A nanobody against a chagasin domain

A tyrosine following a short glycine-threonine-glycine stretch marked this site, offering a broad aromatic ring in a loop of small residues. The target was a proteinase inhibitor I42 chagasin domain-containing protein from Dyadobacter, possibly one domain of it, and the binder was a nanobody. All structures and effects on binding came from a model's predictions, with nothing tested at the bench.

Target sequence: MKKLLWISLIVLALSTCKCATSKGRHKVVILEKSETTVALRNGSSLIVKLPLQAGTGYDWTLDKGKSQIEEISSSTQKTEKKDLPGGKMIKTFTLRTTKAMGEDVLTFNLSRSFEKGPAAETRILNVIIEP

Starting nanobody: QVQLVETGGGLVQPGGSLRLSCAASGFTVSDYIIGWARQVPGKGLEWVSYINTRGDIYYQDSVKGRFTISRDNAKSTVYLQMNSLKPEDTAVYYCATLPDGPDATAESSSWGQGTQVTVSS

Predicted complex (target, then binder):
């Protein structure tokens, strides 16, 4: 009886592992490079994290272009308990795909909204959406 | 070594004025994006005004028309004239150089120790 329940739990764990790589899960990407590629299943949430410095006026903006990936929310949090000038912060984008499969490109631009000109930095996230 | 020292803070009534000064040393001020940010109690650090290396001047919307930034390259000093002060302007004001160019997230900004401005009746 205990071994049979254990076998059933193992089968459920394997089934949940397949499901755990699918719906109801999220993928976290720390976008540190100029170009990064990530794969995720359709319907998953995609969490993109980008560094900022407090007080500089720089912020990340998402240019989704023609992407089917939608921004659910974005927020900025300090990574240190004290408010320090120039202290490290993280911008977080919470995104979701409605696309069943394929490829999308997301472009993140670092700029100060009050300045004209090209972005100071651009980071590209290539997203491979799997069924 | 890069140093920034703020002076001119203090207590002032609403509608009053203050002039902040930032003495810079160890670098040529005209070579950097330089200006002011403030730490408002209970809120984060926010930018106030900057002069870029081309001399273009920017203000946060909440201070436009009330604050004036200027730079004296010969004295290596940056000023912030603050007029029509409001209680919401109460903060620690920092002089800062900002990162610029393609590595802006990797470069460190430089900051002074700050000067307290308190606007209260």
């Amino acid at each position: 009886m205990k071994k049979l329940l254990w076998i059933s739990l193992i089968v459920l764990a394997l089934s949940t592992c397949k499901c755990a790589t699918s719906k109801g899960r999220h993928k976290v990407v720390i976008l540190e490079k100029s170009e990064t590629t990530v794969a995720l299943r359709n319907g998953s949430s995609l969490i993109v994290k980008l560094p900022l410095q407090a007080g500089t006026g720089y912020d990340w903006t998402l240019d989704k272009g023609k992407s089917q990936i939608e921004e659910i929310s974005s927020s900025t949090q300090k990574t240190e308990k004290k408010d320090l000038p120039g202290g490290k912060m993280i911008k977080t984008f919470t995104l979701r795909t409605t696309k069943a499969m394929g490829e999308d490109v997301l472009t993140f631009n670092l700029s100060r909204s009050f300045e004209k000109g090209p972005a100071a930095e651009t980071r590209i996230l290539n997203v491979i959406i799997e069924p | 070594q890069v140093q920034l020292v703020e002076t001119g803070g203090g207590l002032v009534q609403p509608g009053g004025s203050l002039r902040l000064s930032c003495a810079a040393s160890g670098f040529t001020v005209s070579d950097y994006i330089i200006g002011w940010a403030r730490q408002v109690p209970g809120k984060g650090l926010e930018w106030v005004s900057y002069i870029n290396t081309r001399g273009d001047i920017y203000y946060q919307d909440s201070v436009k028309g009330r604050f004036t930034i200027s730079r004296d390259n010969a004295k290596s000093t940056v000023y912030l004239q603050m007029n029509s002060l409001k209680p919401e302007d109460t903060a620690v004001y920092y002089c800062a150089t900002l990162p610029d160019g393609p590595d802006a997230t990797a470069e460190s900004s430089s900051w002074g120790q700050g000067t307290q401005v308190t606007v209260s009746s």

Numbering ran sequentially along each chain, without an antibody scheme. Each step edited the running best, initially the starting nanobody, for which no reliable binding position was found.

Step 1 made three edits in the binder's CDR3 loop, Pro99Trp/Ala104Tyr/Thr105Gln, where no contacts could yet be assigned. The modelled interface deteriorated. Despite the added aromatic surface, the nanobody remained unplaced, so no contact could explain the decline.

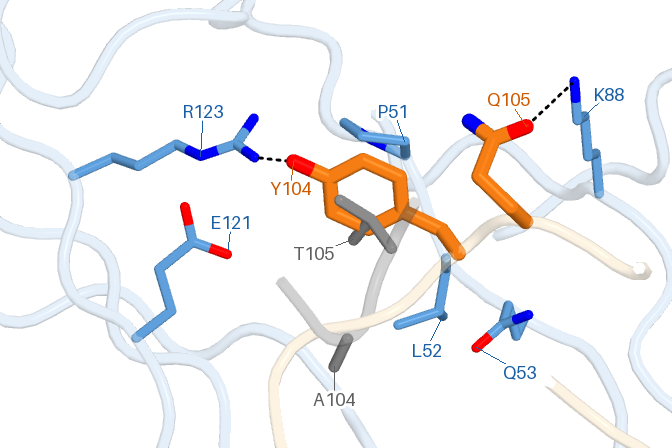
Ala104Tyr and Thr105Gln near target Gln53, Glu121 and Arg123, with the old binder overlaid on the new pose and old side chains gray, new ones orange and target residues blue. Each close-up shows one of several predicted models, with close polar atoms joined by dashes; the discussion ignores those that don't recur across predictions.

Step 2, Tyr58Asn/Leu98Ala, shrank one binder residue in CDR2 and another in CDR3, neither with known partners. Again the modelled interface deteriorated. Both edits removed nonpolar surface, but with the pose still uncertain the cause was unclear.

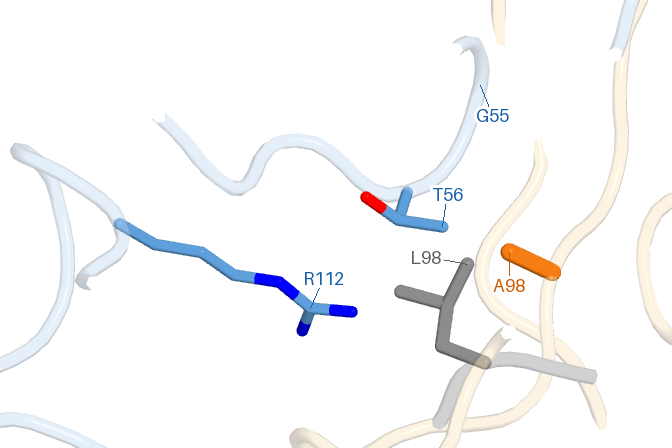
Leu98Ala beside target Gly55, Thr56 and Arg112.

Step 3 tried Gly101Tyr/Thr105Gln in the same unplaced CDR3. The modelled interface was essentially unchanged. Trading a flexible glycine for a ring and lengthening a polar side chain produced no dependable pose.

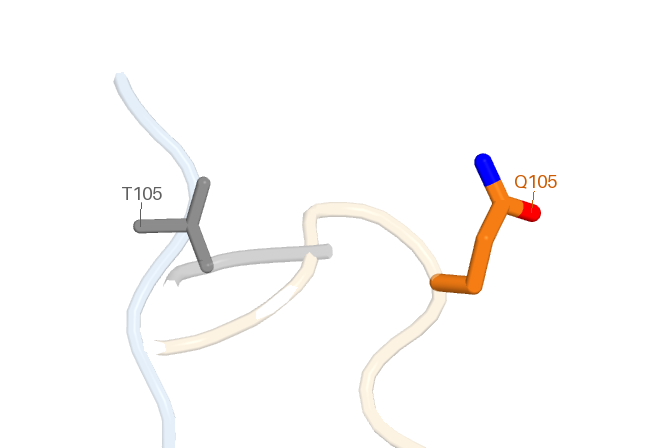
Thr105Gln, with the old binder overlaid on the new pose and no target residue near enough to draw.

Step 4 paired CDR2 and CDR3 edits, Tyr58His/Ala104Tyr, again at positions without established contacts. The modelled interface held about level. A pose did emerge: binder His58 hydrogen-bonded to the backbone of target Ser113 and rested against Ser113 and Phe114, while binder Tyr104 lay on target Thr56 and Tyr58. These contacts brought no overall gain, and the starting sequence remained the running best.

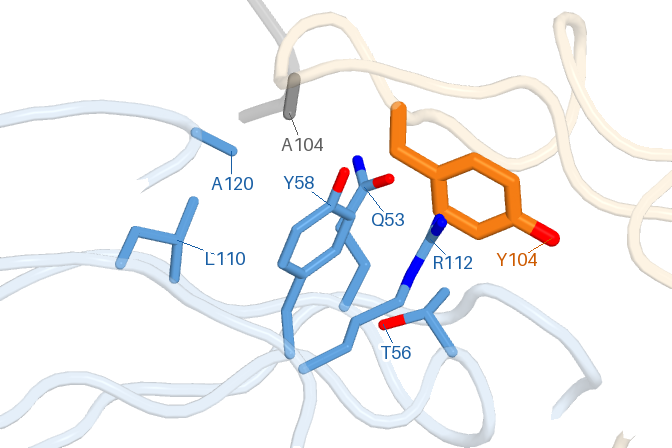
Ala104Tyr among target Gln53, Thr56, Tyr58 and Leu110.

Step 5, Leu98Arg/Thr105Phe, put a charge and a ring into CDR3, in place of residues with no known partners. The modelled interface deteriorated. No trustworthy pose was available to show why.

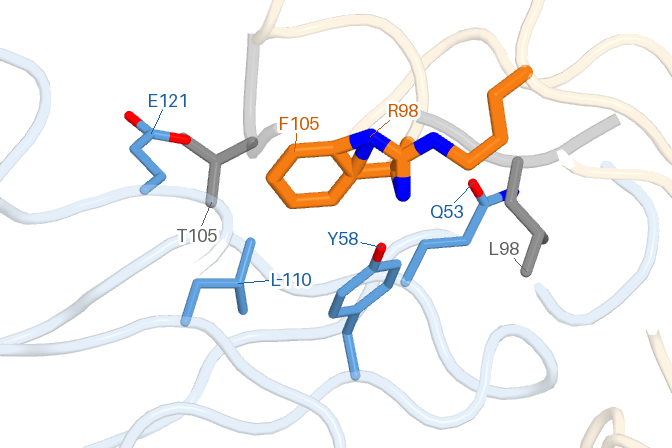
Leu98Arg and Thr105Phe near target Gln53, Tyr58, Leu110 and Glu121, with the old binder overlaid on the new pose.

Step 6, Tyr58Phe/Asp103Lys, removed a hydroxyl from CDR2 and reversed a charge in CDR3, both at positions still lacking defined contacts. The modelled interface improved, and this became the running best. Binder Phe58 packed against target Phe114 and Glu115, while Lys103 found no lasting partner. A nonpolar ring plausibly suited the neighbouring phenylalanine, but the charge reversal could also have mattered.

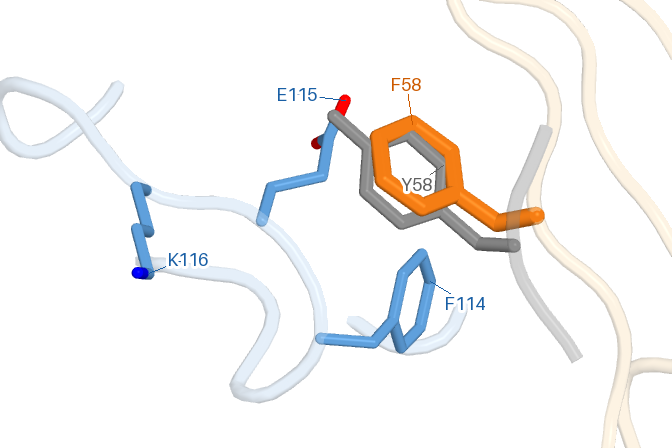
Tyr58Phe beside target Phe114, Glu115 and Lys116.

Step 7 was Thr105Tyr/Glu107Tyr. Binder Thr105 had grazed target Gln53, Leu110 and Glu121, and Glu107 had rested on target Pro51. The modelled interface stayed much the same. Tyr105 packed on target Tyr58 and Leu110, Tyr107 only brushed Gln53, and binder Gln39 gained a hydrogen bond to target Asp83. The gains may have been offset by the lost packing on Pro51.

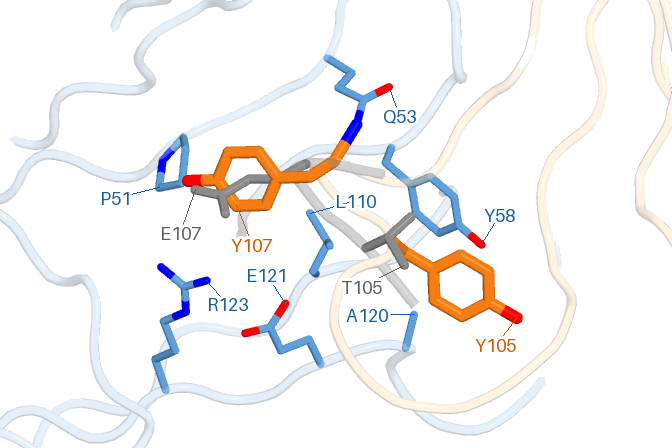
Thr105Tyr and Glu107Tyr with target Pro51, Gln53, Tyr58 and Leu110.

Step 8 combined Phe58Tyr/Thr105Ser/Ser108Tyr. Binder Phe58 had lain on target Phe114 and Glu115, Thr105 had made only glancing contacts, and Ser108 had a backbone hydrogen bond to target Gln53. The modelled interface deteriorated. The restored tyrosine kept the same partners, and Ser105 hydrogen-bonded to target Glu121 and Arg123, but Tyr108 merely skimmed Gln53 and Lys88. Elsewhere, binder Ala104 reached target Tyr58 and the Glu107 backbone bonded to Gln53, while binder Asn52 lost its hydrogen bond to Glu115. That loss and a poorly seated ring may have outweighed the new contacts.

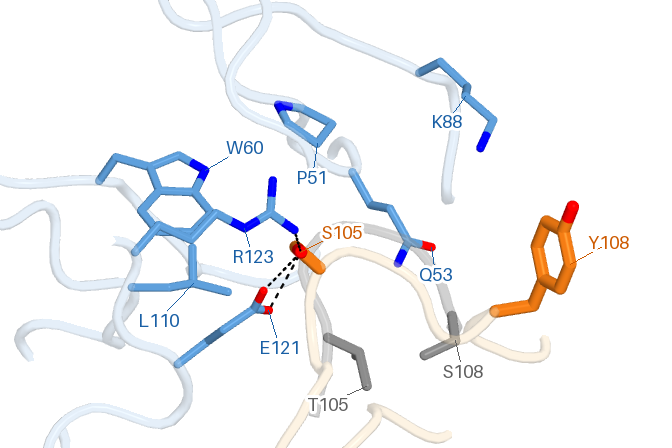
Thr105Ser and Ser108Tyr near target Gln53, Lys88, Glu121 and Arg123.

Step 9 introduced Pro99Arg/Thr105Asp/Ser108Tyr. Binder Pro99 had no steady partner, Thr105 lightly touched target Gln53, Leu110 and Glu121, and Ser108 held Gln53 through its backbone. The modelled interface improved greatly, making this the running best. Asp105 formed a salt bridge with target Arg123, Tyr108 packed on target Gln53, Thr56 and Tyr58, and Arg99 just brushed that tyrosine. Binder Pro102 also settled on it, and Ala104 gained packing on target Trp60 and a backbone hydrogen bond to Gln53, although binder Ser109 lost its bond to Gln53.

The same Ser108Tyr edit had seated poorly in step 8, so its fit evidently depended on context. The charge pair, or removal of a rigid proline, may have let the loop settle differently. None of the three edits could be credited alone.

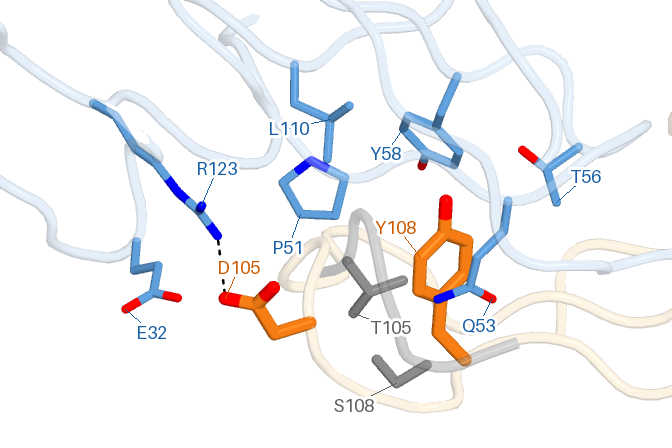
Thr105Asp and Ser108Tyr with target Gln53, Thr56, Tyr58 and Arg123.

Step 10, Pro102Leu/Asp105Ser, replaced the binder proline lying on target Tyr58 and Ala120 and the aspartate paired with Arg123. The modelled interface deteriorated. Leu102 only grazed target Glu121, Ser105 had no stable contact, and binder Ala104 lost its backbone bond to Gln53. Binder Leu98 reached target Tyr58 and Ser109 bonded to Gln53, but these apparently could not replace the salt bridge and the proline's compact fit.

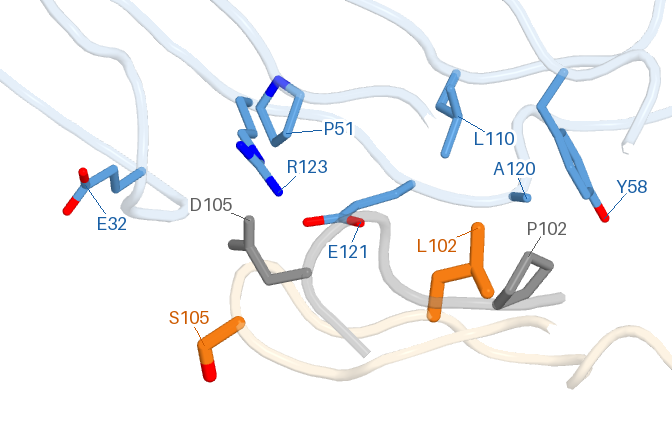
Pro102Leu and Asp105Ser near target Tyr58, Ala120, Glu121 and Arg123.

Step 11 was Arg54Phe/Asp100Glu/Tyr108Arg. Binder Arg54, in CDR2, had skimmed target Glu115 and Lys116, Asp100 had skimmed target Tyr58, and Tyr108 had covered Gln53, Thr56 and Tyr58. The modelled interface deteriorated sharply. Phe54 and Glu100 held nothing steadily, and Arg108 barely reached Gln53. Binder Leu98 gained target Tyr58, but Pro102 lost its packing and Ala104 its bond to Gln53. A flexible, charged arginine was probably a poor substitute for the ring.

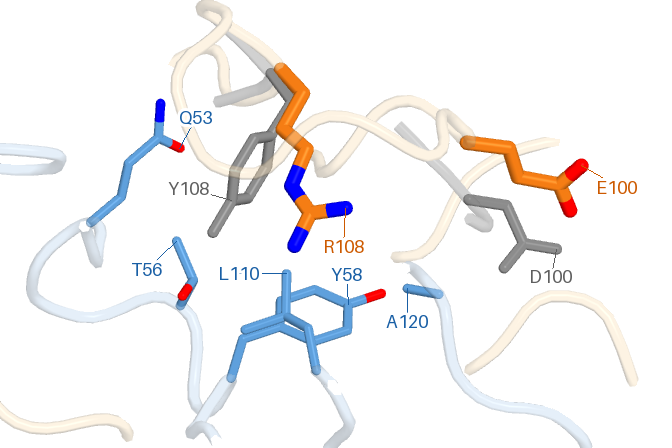
Asp100Glu and Tyr108Arg near target Gln53, Thr56 and Tyr58.

Step 12 applied Tyr50Arg/Gly101Ser/Tyr108Leu. Binder Tyr50, in CDR2, had hydrogen-bonded to the backbone of target Gly55 and packed on Arg112. Gly101 had brushed target Tyr58 and Ala120, and Tyr108 had lain across Gln53, Thr56 and Tyr58. The modelled interface deteriorated severely, and the nanobody could no longer be placed reliably. Arg50 might have been repelled by target Arg112, but two packed rings were removed together, so the blame could not be divided.

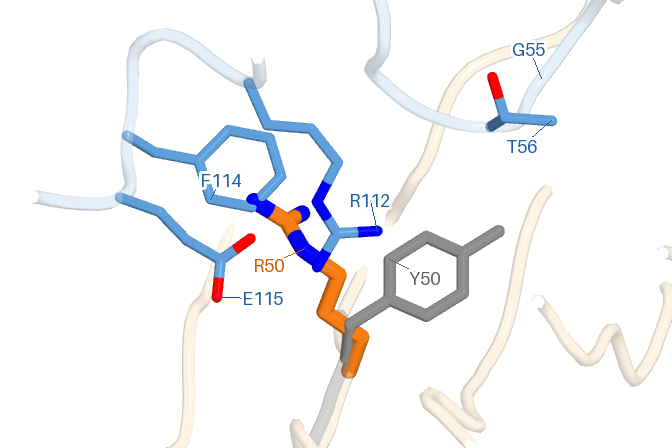
Tyr50Arg near target Gly55, Thr56 and Arg112, with the variant overlaid on the earlier design's pose.

Step 13 tested Ala104Arg/Glu107Tyr/Tyr108Asp. Binder Ala104 had packed on target Trp60 and made backbone hydrogen bonds to Gln53 and Glu121, Glu107 had grazed Gln53 and Lys88, and Tyr108 occupied its patch beside target Tyr58. A large deterioration of the modelled interface followed. Arg104 and Asp108 found no steady partners. Tyr107 took over target Tyr58 and Ala120 from binder Pro102, and the Asp105 salt bridge disappeared. Arginine may have been too bulky where alanine fitted, and the neighbouring ring did not make up for the losses.

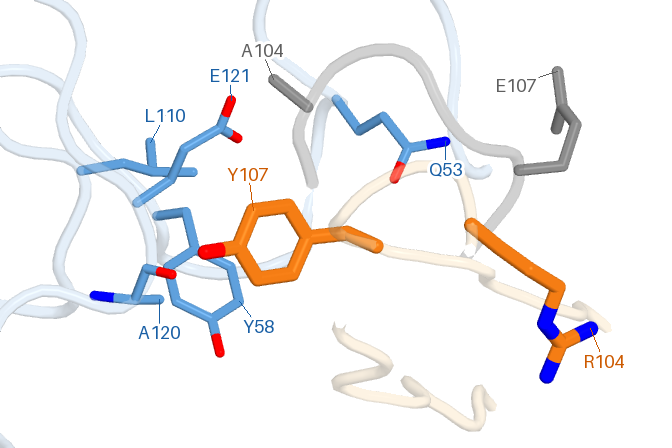
Ala104Arg and Glu107Tyr near target Gln53, Tyr58, Ala120 and Glu121, with the old binder overlaid on the new pose.

In step 14, Thr28Asn/Glu107Thr/Tyr108Asp changed a CDR1 threonine without steady contacts, the lightly engaged glutamate and the tyrosine on target Gln53, Thr56 and Tyr58. The modelled interface deteriorated greatly. None of the new residues held the target. Binder Ser109 bonded to Gln53, but Ala104 lost its bond there and Pro102 left target Ala120. Since the other replaced residues had touched so little, losing the ring was the likeliest cause.

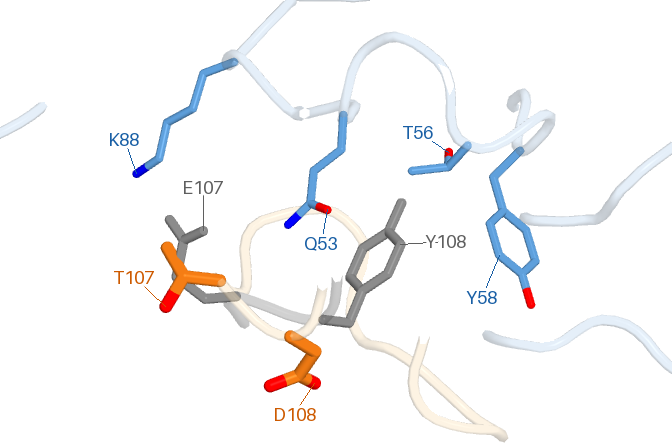
Glu107Thr and Tyr108Asp near target Gln53, Thr56, Tyr58 and Lys88.

Step 15 made two conservative edits, Leu98Ile/Tyr108Phe. Binder Leu98 had rested on target Thr56, which Tyr108 also touched along with Gln53 and Tyr58. The modelled interface deteriorated steeply. Ile98 packed on target Thr56 and Tyr58, while Phe108 kept Thr56 and Gln53, adding a backbone bond to the latter, but exchanged Tyr58 for Pro85. Binder Pro102 lost its packing and Ala104 its bond to Gln53. Either the missing hydroxyl or isoleucine's different branching could have shifted the loop.

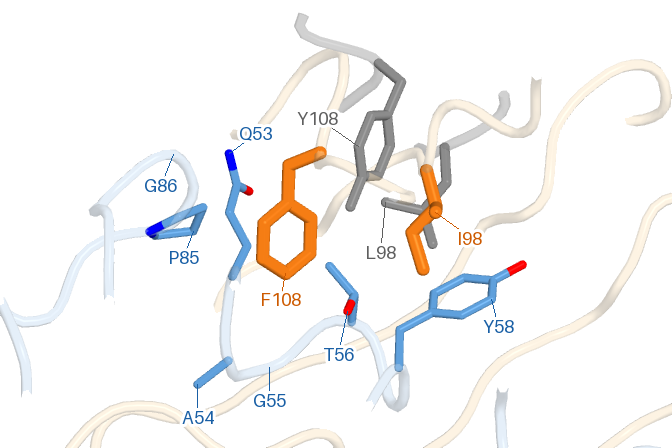
Leu98Ile and Tyr108Phe near target Gln53, Thr56, Tyr58 and Pro85, with the old binder overlaid on the new pose.

Step 16, Leu98Trp/Tyr108Asp, changed the same two binder residues on target Thr56 and its neighbours. Here the modelled interface deteriorated markedly. Trp98 packed on target Thr56 and Tyr58, but Asp108 made no lasting contact. Binder Pro102 moved from target Tyr58 and Ala120 to Glu121, framework Ala37 lost target Gly55, and Ser109 bonded to Gln53. A large ring elsewhere apparently could not stand in for Tyr108.

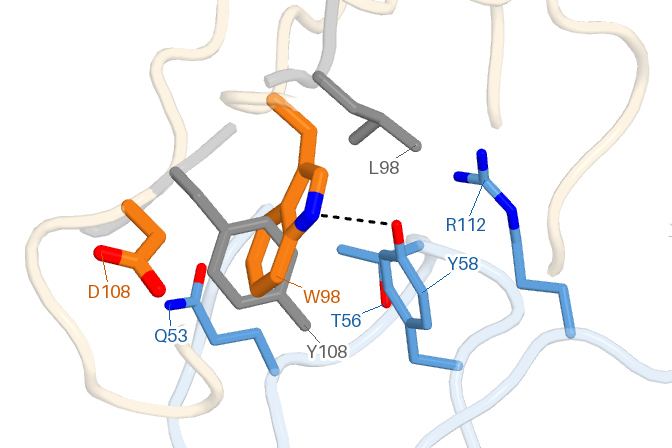
Leu98Trp and Tyr108Asp near target Gln53, Thr56, Tyr58 and Arg112.

The best design overall came from step 9 and carried Tyr58Phe/Pro99Arg/Asp103Lys/Thr105Asp/Ser108Tyr. Its modelled interface was greatly improved over the start, though predicted with only moderate confidence.

Final nanobody: QVQLVETGGGLVQPGGSLRLSCAASGFTVSDYIIGWARQVPGKGLEWVSYINTRGDIFYQDSVKGRFTISRDNAKSTVYLQMNSLKPEDTAVYYCATLRDGPKADAEYSSWGQGTQVTVSS

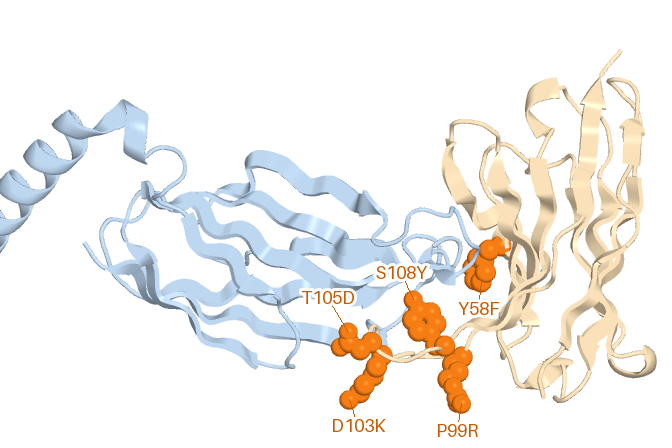
The whole final complex, with the target pale blue, the binder pale orange and side chains differing from the start as orange spheres.

The predictions favored a CDR3 fitted around target Gln53, Thr56 and Tyr58. That meant tyrosine at binder position 108, leucine at 98 on Thr56, proline at 102 on target Tyr58 and Ala120, and an acidic residue at 105 facing Arg123. A small alanine at 104 sat against target Trp60, with the backbone of binder residues 104 and 106 bonding to Gln53, while Lys103 lay against target Glu121.

Beyond CDR3, the favored design placed binder Tyr50 at target Gly55 and Arg112, Asn52 in a hydrogen bond with Glu115, and Phe58 against Phe114. Hydrophobic framework residues, including binder Leu45, Trp47, Tyr94 and Trp111, covered the target's loops around Gly55 and Pro85.

The predictions disfavored replacing binder Tyr108, even with phenylalanine, as well as arginine at 50 or 104 and giving up Pro102 and Asp105 together. Each of these changes came with other edits, so the individual preferences remained inferences. Added bulk or new contacts were not enough in themselves: the model preferred a loop that kept its ring packing, backbone hydrogen bonds and salt bridge at the same time.